The nanobody covers a surface of strands and loops on a DUF493 domain-containing protein from Cytophagales. Part of this surface is hydrophobic, and beside it runs a polar loop bearing arginines.

Target sequence: MSTDHEEQIARFKEKLEAQHKFPGPYLFKFIVPSAKIAELKGKVLKGVSWIEKPSRNGRFVSLTAKVRVKSSDEVIQVYQKAKEVEGLMSL

Starting nanobody: QVKLEESGGGLVQAGGSLRLSCAASGSTSSIFEIGWFRQAPGKEREFVADIVIRFGSTYYADSVKGRFTIYRDNYKNTVYLQMNSLKPEDTAVYYCNAETMDGFRQYWGQGTQVTVSS

This is the structural model for those sequences.
Amino acid sequence: MSTDHEEQIARFKEKLEAQHKFPGPYLFKFIVPSAKIAELKGKVLKGVSWIEKPSRNGRFVSLTAKVRVKSSDEVIQVYQKAKEVEGLMSL
Amino acid sequence: QVKLEESGGGLVQAGGSLRLSCAASGSTSSIFEIGWFRQAPGKEREFVADIVIRFGSTYYADSVKGRFTIYRDNYKNTVYLQMNSLKPEDTAVYYCNAETMDGFRQYWGQGTQVTVSS
């Protein structure tokens, strides 16, 4: 561990493993600006079915996918790629 | 569950100012955006201003741009609407609305009356 980033990932991984069993189902939830939907879908979880709900003013969309994941590392990789999308929140 | 408490309404002369407050309580960490809407007698409720809590981004109806400012208090889960250069057509009941990250569920306050006399 040579960086604060690596420590943050380790703490998040510990939390994930305390709250979930791997392998198993995981619920990914993101909020993105409406203009960023295609970018997000191109970066993560290709080929999954997304449930999409727009915010009241249409500027944001909530995206939800239930996905079977093999490990906590797989979840972390999805979040790391997703956060490259400007304006994204992960839930 | 989110509860919203509005305050700051009242009677003011045209050209005057008021500051509305919307204090949020309950599951406030789930709030995505807070906004203000208003409804004049015989009219539909209309959007006034929004703020996205995490990013601080603000949005305004054209009719209030340059006169109204929405902003948040980082410590108290309170959103303010500063209303300057008030006009009689701003007379309405003003409602606070919170939209949560969980399915964009909406919560409404009870409203506060703003009356602008000429």

Numbering is sequential along each chain and follows no antibody scheme. The hydrophobic part comprises target I31 and F60 on the strands and M89 and L91 near the C-terminus, covered by binder residues including F32, V52, F55 and M101. Binder F104 lies across the strands, while binder E33, D50 and E99 form salt bridges with R56 in the target's basic loop.

Each variant is compared with its parent, the best design at that point. All structures and outcomes here are computed predictions, and none has been checked by experiment.

## Variant 1: E99D+F104E

E99D+F104E, both in CDR3, is predicted to weaken binding greatly. In the parent, E99 pairs with target R56 and hydrogen-bonds to its backbone, while F104 rests against target I31, K53 to S55 and F60 to S62. The variant has no reliable placement on the target. Aspartate may be too short and glutamate costly to bury, but their effects cannot be separated.

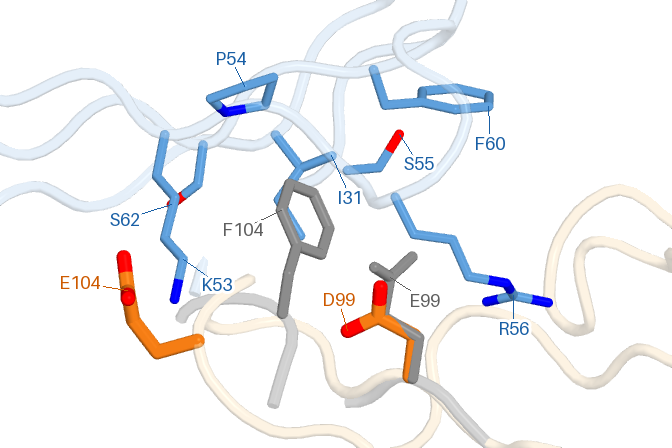
E99D+F104E overlaid on the parent's pose near target I31, R56 and F60, with old side chains gray, new ones orange and target residues blue. Only one of the repeated predictions is pictured each time, with dashes for its possible hydrogen bonds; the text counts only contacts that most of the models share.

## Variant 2: F104N

F104N ranks far lower than the parent, and the complex no longer models convincingly. Here the loss belongs to position 104 alone. A small, polar amide probably cannot replace the broad nonpolar face that phenylalanine lays on the target strands.

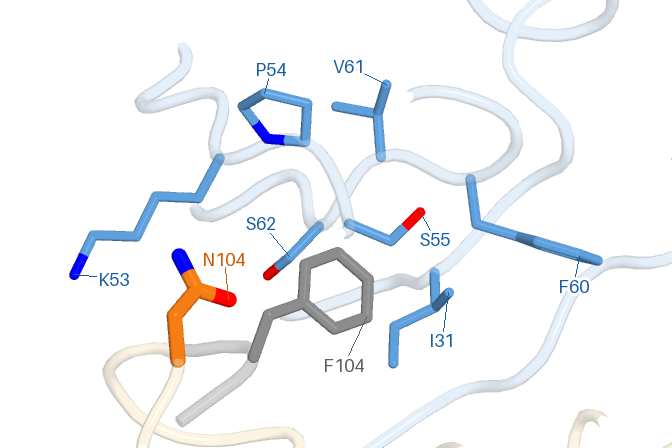
F104N with target I31, K53 to S55 and F60 to S62.

## Variant 3: V52Q+F104L

V52Q+F104L is expected to reduce affinity sharply. Binder V52, in CDR2, originally touches target F60, and glutamine would bring a polar group to that ring. Leucine keeps position 104 hydrophobic but lacks a flat aromatic face. No dependable pose emerges, and either substitution could be responsible.

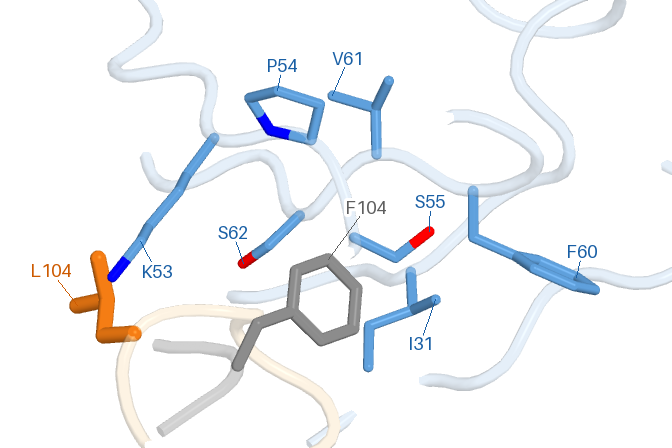
F104L overlaid on the parent's pose among target I31, K53, P54 and S62.

## Variant 4: F32T

F32T, in CDR1, ranks lower. The parent's ring spans target I31, F60 and M89, whereas threonine reaches only M89, which suggests that it leaves the hydrophobic patch poorly covered. Elsewhere, binder E33 switches from target R56 to R59, binder R54 gains a hydrogen bond to the target L88 backbone, and binder D102 loses its salt bridge to target K29.

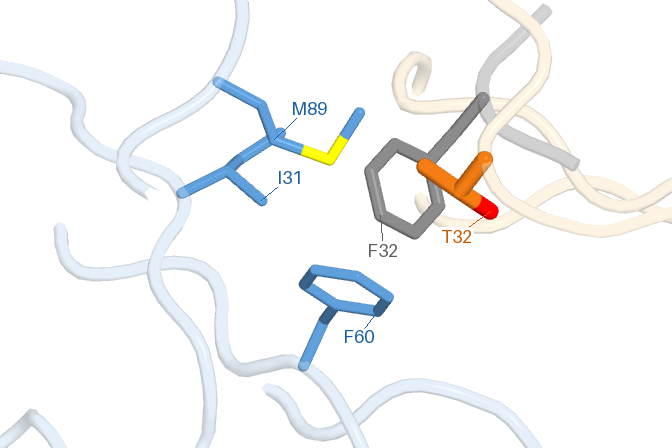
F32T beside target I31, F60 and M89.

## Variant 5: F104S

With F104S, binding is predicted to be much weaker, and the nanobody's position becomes uncertain. Serine is smaller still than asparagine and would presumably leave most of the ring's site on the strands empty. The starting design remains the parent.

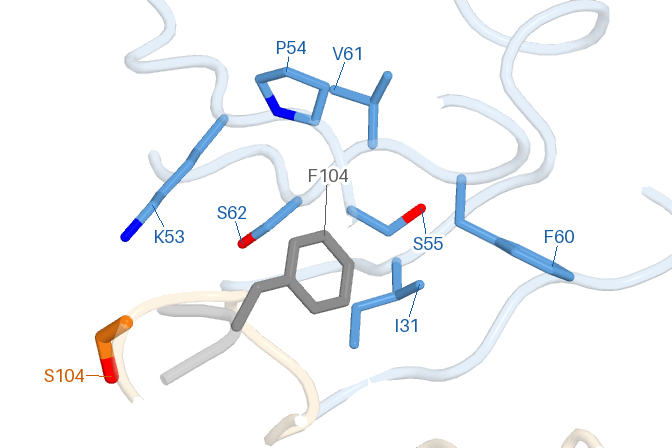
F104S overlaid on the parent's pose near target I31, P54 and V61.

## Variant 6: R54K+D102I

R54K+D102I is predicted to strengthen binding, and both substitutions are carried forward. In CDR2, lysine leans on target M89 just as arginine does. In CDR3, position 102 trades a salt bridge with target K29 for packing against target L91.

Exposed salt bridges often contribute little, so a nonpolar contact may be the better bargain, though neither substitution is tested alone. The gain comes despite binder E33 losing its packing on target R56, binder E99 its salt bridge to that arginine, and binder F104 its contact with target F60.

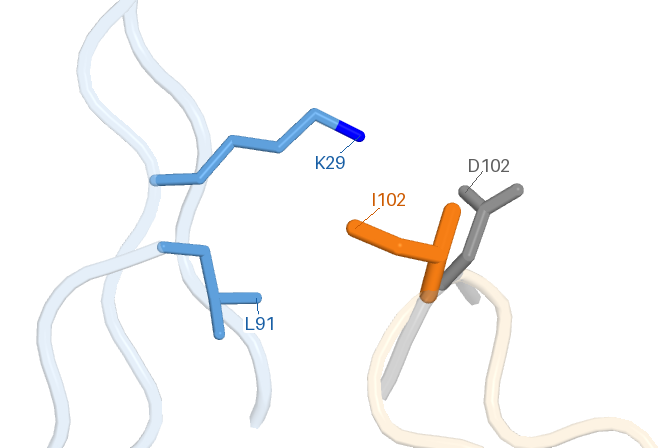
D102I with target K29 and L91.

## Variant 7: M101K

M101K, in CDR3, ranks higher and becomes the new parent. Methionine touches target I31, M89 and L91, and lysine keeps M89 and L91, plausibly through the hydrocarbon part of its side chain. Binder F55 also loses contact with target M89. Since contacts are only lost, they do not explain the improvement.

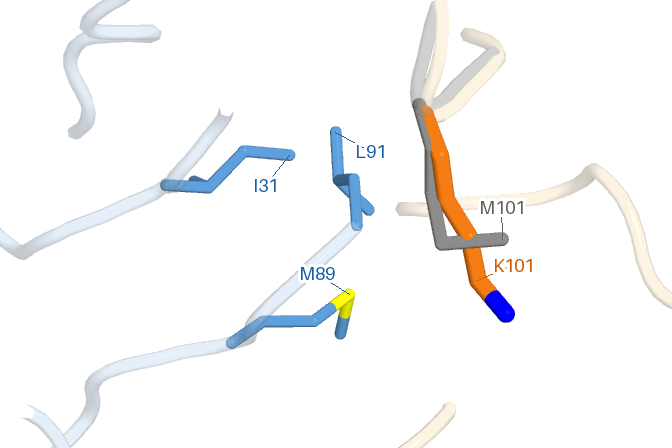
M101K next to target I31, M89 and L91.

## Variant 8: F32W+K101I

F32W+K101I is expected to reduce affinity severely. The parent's contacts, from F32 to target I31, F60 and M89 and from K101 to target M89 and L91, cannot be followed because the variant has no trustworthy pose. Tryptophan may crowd the patch, or branched isoleucine may fit less well than flexible lysine.

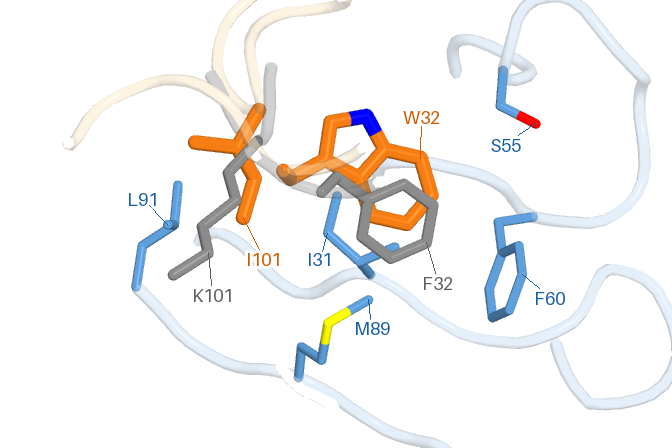
F32W+K101I with target I31, F60, M89 and L91.

## Variant 9: F55Q+E99T

F55Q+E99T ranks far below the parent and yields no well-defined complex. In this parent, F55 in CDR2 lies against target G87, and E99 contacts target S55 and R56, again with a salt bridge as well as the backbone hydrogen bond. Glutamine removes the ring, and threonine removes both charge and reach, so either could account for the drop.

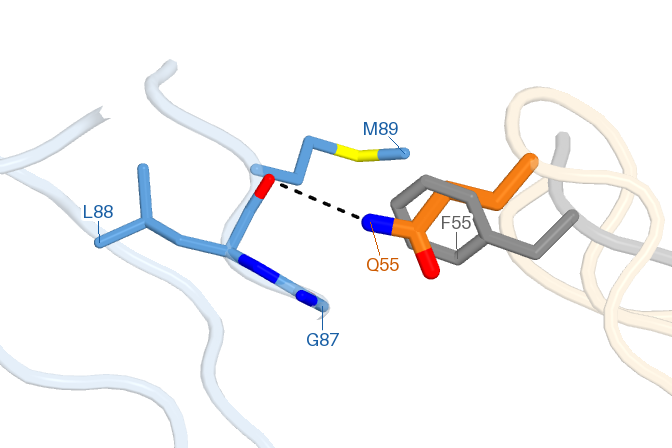
F55Q beside target G87, L88 and M89.

## Variant 10: Y59R

Y59R, in CDR2, is predicted to weaken binding substantially. The binder's tyrosine packs against target R59, which happens to share its number. The new arginine keeps that contact but places a positive charge near target R56 and R59, making repulsion the likely cause. Binder N97 also loses its hydrogen bond and packing with target R56.

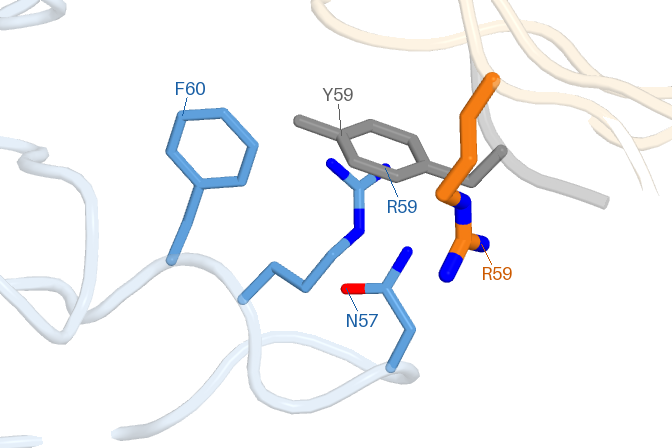
Binder Y59R with target N57, R59 and F60.

## Variant 11: G35H+E99W

G35H+E99W ranks much lower. In the parent, G35 in CDR1 only grazes target R56, while E99 engages both its side chain and its backbone. Bulky rings at these positions could take up the arginine's space while removing an acidic partner. The variant cannot be placed with any certainty, and the share of each substitution is unknown.

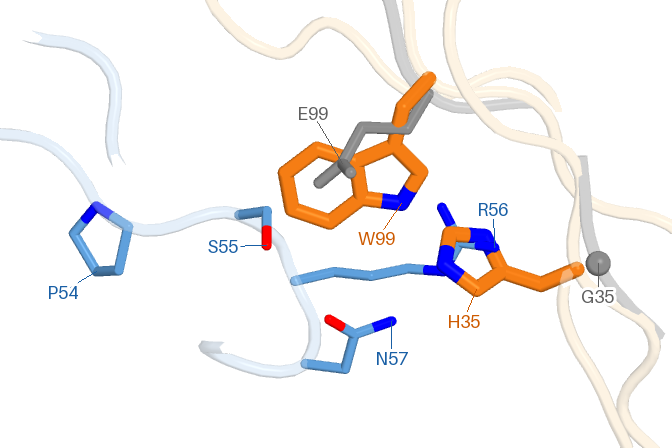
G35H+E99W overlaid on the parent's pose around target P54 to N57.

## Variant 12: S57T

S57T leaves predicted binding essentially unchanged and is not kept. Neither serine nor threonine at this CDR2 position makes a persistent contact with the target, so the extra methyl group probably has nothing to act on.

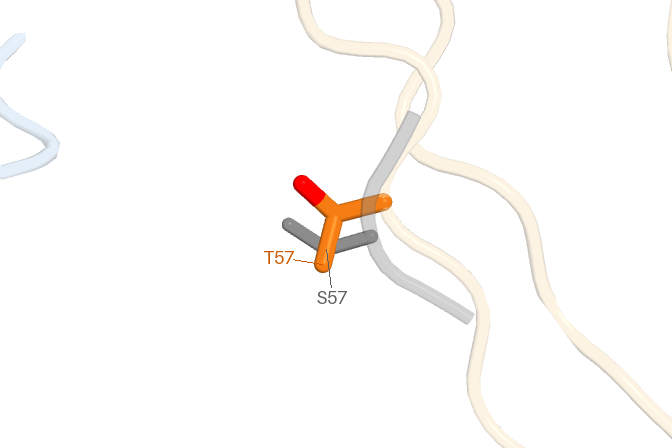
S57T, with no target residue near enough to be drawn.

## Variant 13: F104H

A large reduction in affinity is expected for F104H. The parent's phenylalanine sits against target I31, K53 to S55, V61 and S62, and with histidine no convincing binding mode remains. A flat ring alone appears insufficient, perhaps because imidazole is smaller and more costly to remove from water.

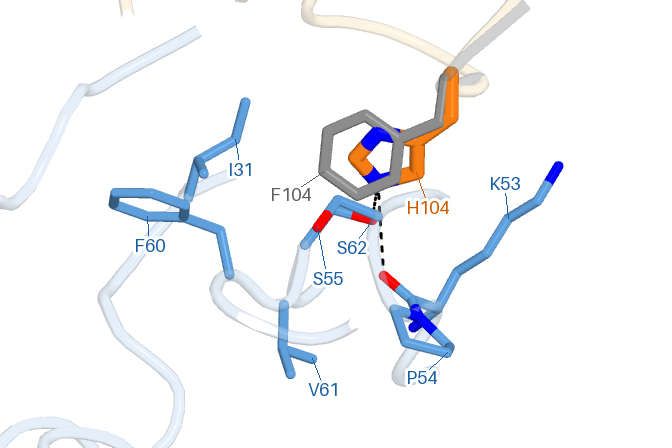
F104H among target I31, K53 to S55 and F60 to S62.

## Variant 14: F55Y

F55Y ranks about level with the parent, which is retained. Phenylalanine's packing on target G87 gives way to a hydrogen bond from tyrosine to the target L88 backbone. The exchange seems roughly even, as it often is when a new hydrogen bond replaces one to water.

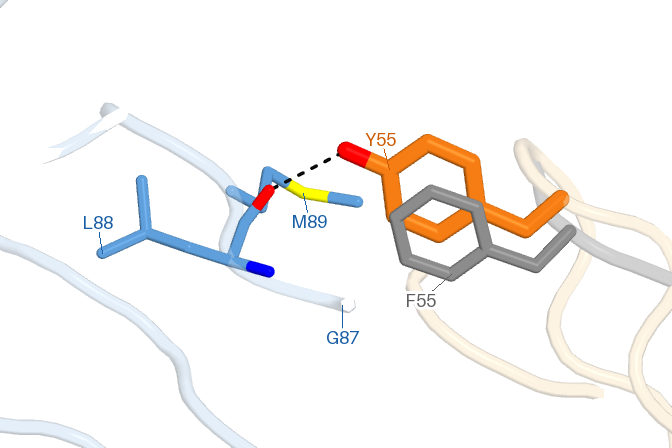
F55Y next to target G87, L88 and M89.

## Variant 15: F32I

F32I is predicted to weaken binding. Isoleucine keeps the contact with target F60 but loses I31 and M89. As with threonine, a smaller side chain seems unable to span the patch, even when fully hydrophobic.

The surroundings shift too. Binder E33 moves its salt bridge from target R56 to R59, binder N97 lets go of target R56, and binder K101 gains packing on target I31 and a hydrogen bond to the target S90 backbone.

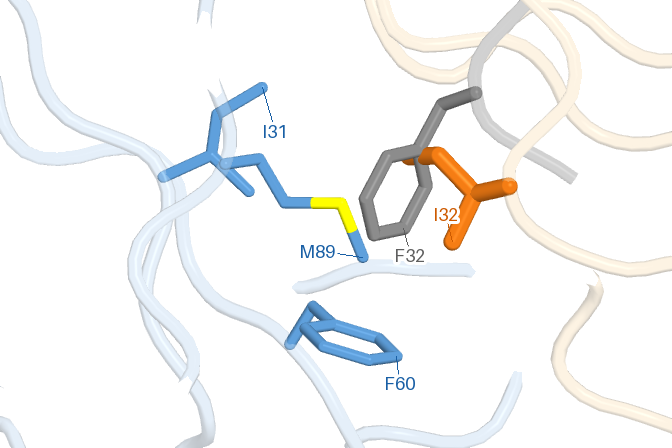
F32I with target I31, F60 and M89.

## Variant 16: F55N

F55N ranks far lower. The ring that covers target G87 is gone, and no reliable pose remains. Given that tyrosine is tolerated, this loop of the target appears to favor a large aromatic side chain, for which a small hydrogen-bonding group is a poor replacement.

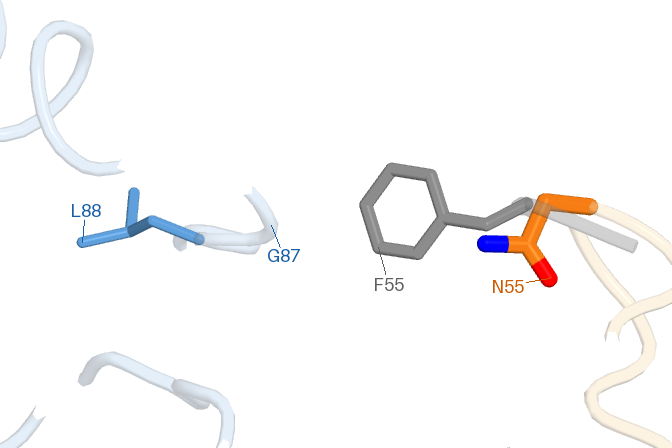
F55N beside target G87 and L88.

## Variant 17: E33M

E33M, in CDR1, is expected to enhance affinity and is adopted. Glutamate packs against target R56 and forms a salt bridge with it, whereas methionine lies on target F60. Binder F55 gains contact with target L88, and binder N97 loses its hydrogen bond and packing with target R56.

Extending the hydrophobic cover over target F60 may be worth more than the lost charge pair, particularly as binder F37, E99 and Q106 still surround the arginine.

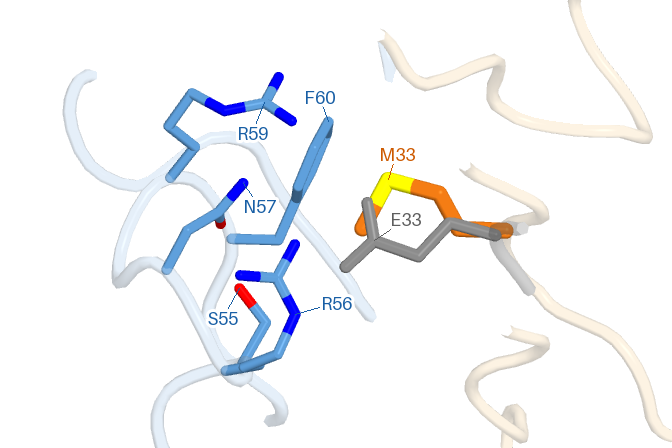
E33M with target S55, R56, N57, R59 and F60.

## The final design and what the target favors

The best design is variant 17, which carries E33M+R54K+M101K+D102I and ranks far higher than the starting nanobody.

Final sequence: QVKLEESGGGLVQAGGSLRLSCAASGSTSSIFMIGWFRQAPGKEREFVADIVIKFGSTYYADSVKGRFTIYRDNYKNTVYLQMNSLKPEDTAVYYCNAETKIGFRQYWGQGTQVTVSS

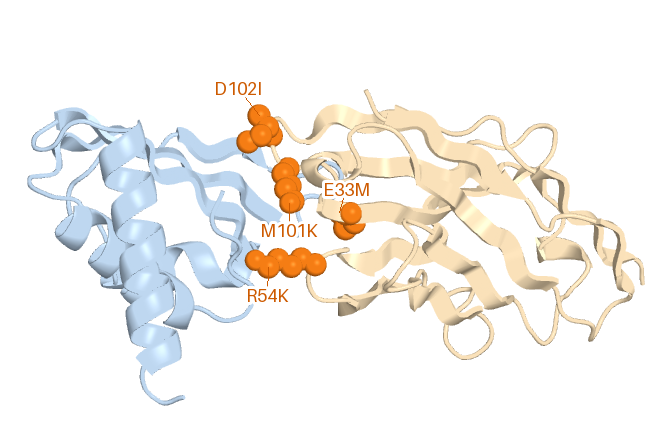
The whole final complex, with the target pale blue, the binder pale orange and the side chains that differ from the start as orange spheres.

The predictions favor an interface built on aromatic side chains at binder positions 104, 32 and 55. Phenylalanine is the best residue tried at 104, across the target strands, and at 32, where it spans target I31, F60 and M89. Position 55 accepts phenylalanine or tyrosine against the target loop at G87 and L88.

Around these rings, the preferred side chains offer nonpolar packing. Binder M33 joins V52 on target F60, and binder K101 lies along target M89 and L91. Binder K54 and I102, supported only as a pair, contact target M89 and K29 respectively in the final model.

At the basic loop, the favored design keeps binder D50 and Y59 against target R59, and binder E99 hydrogen-bonded to the target R56 backbone. D50 is never varied and E99 only alongside other substitutions, so their individual importance is inferred. Not every salt bridge needs preserving, as E33M shows.

The predictions argue against small or polar replacements at binder position 104, smaller side chains at 32, a short amide in place of the ring at 55, and a positive charge at 59 facing the target's arginines.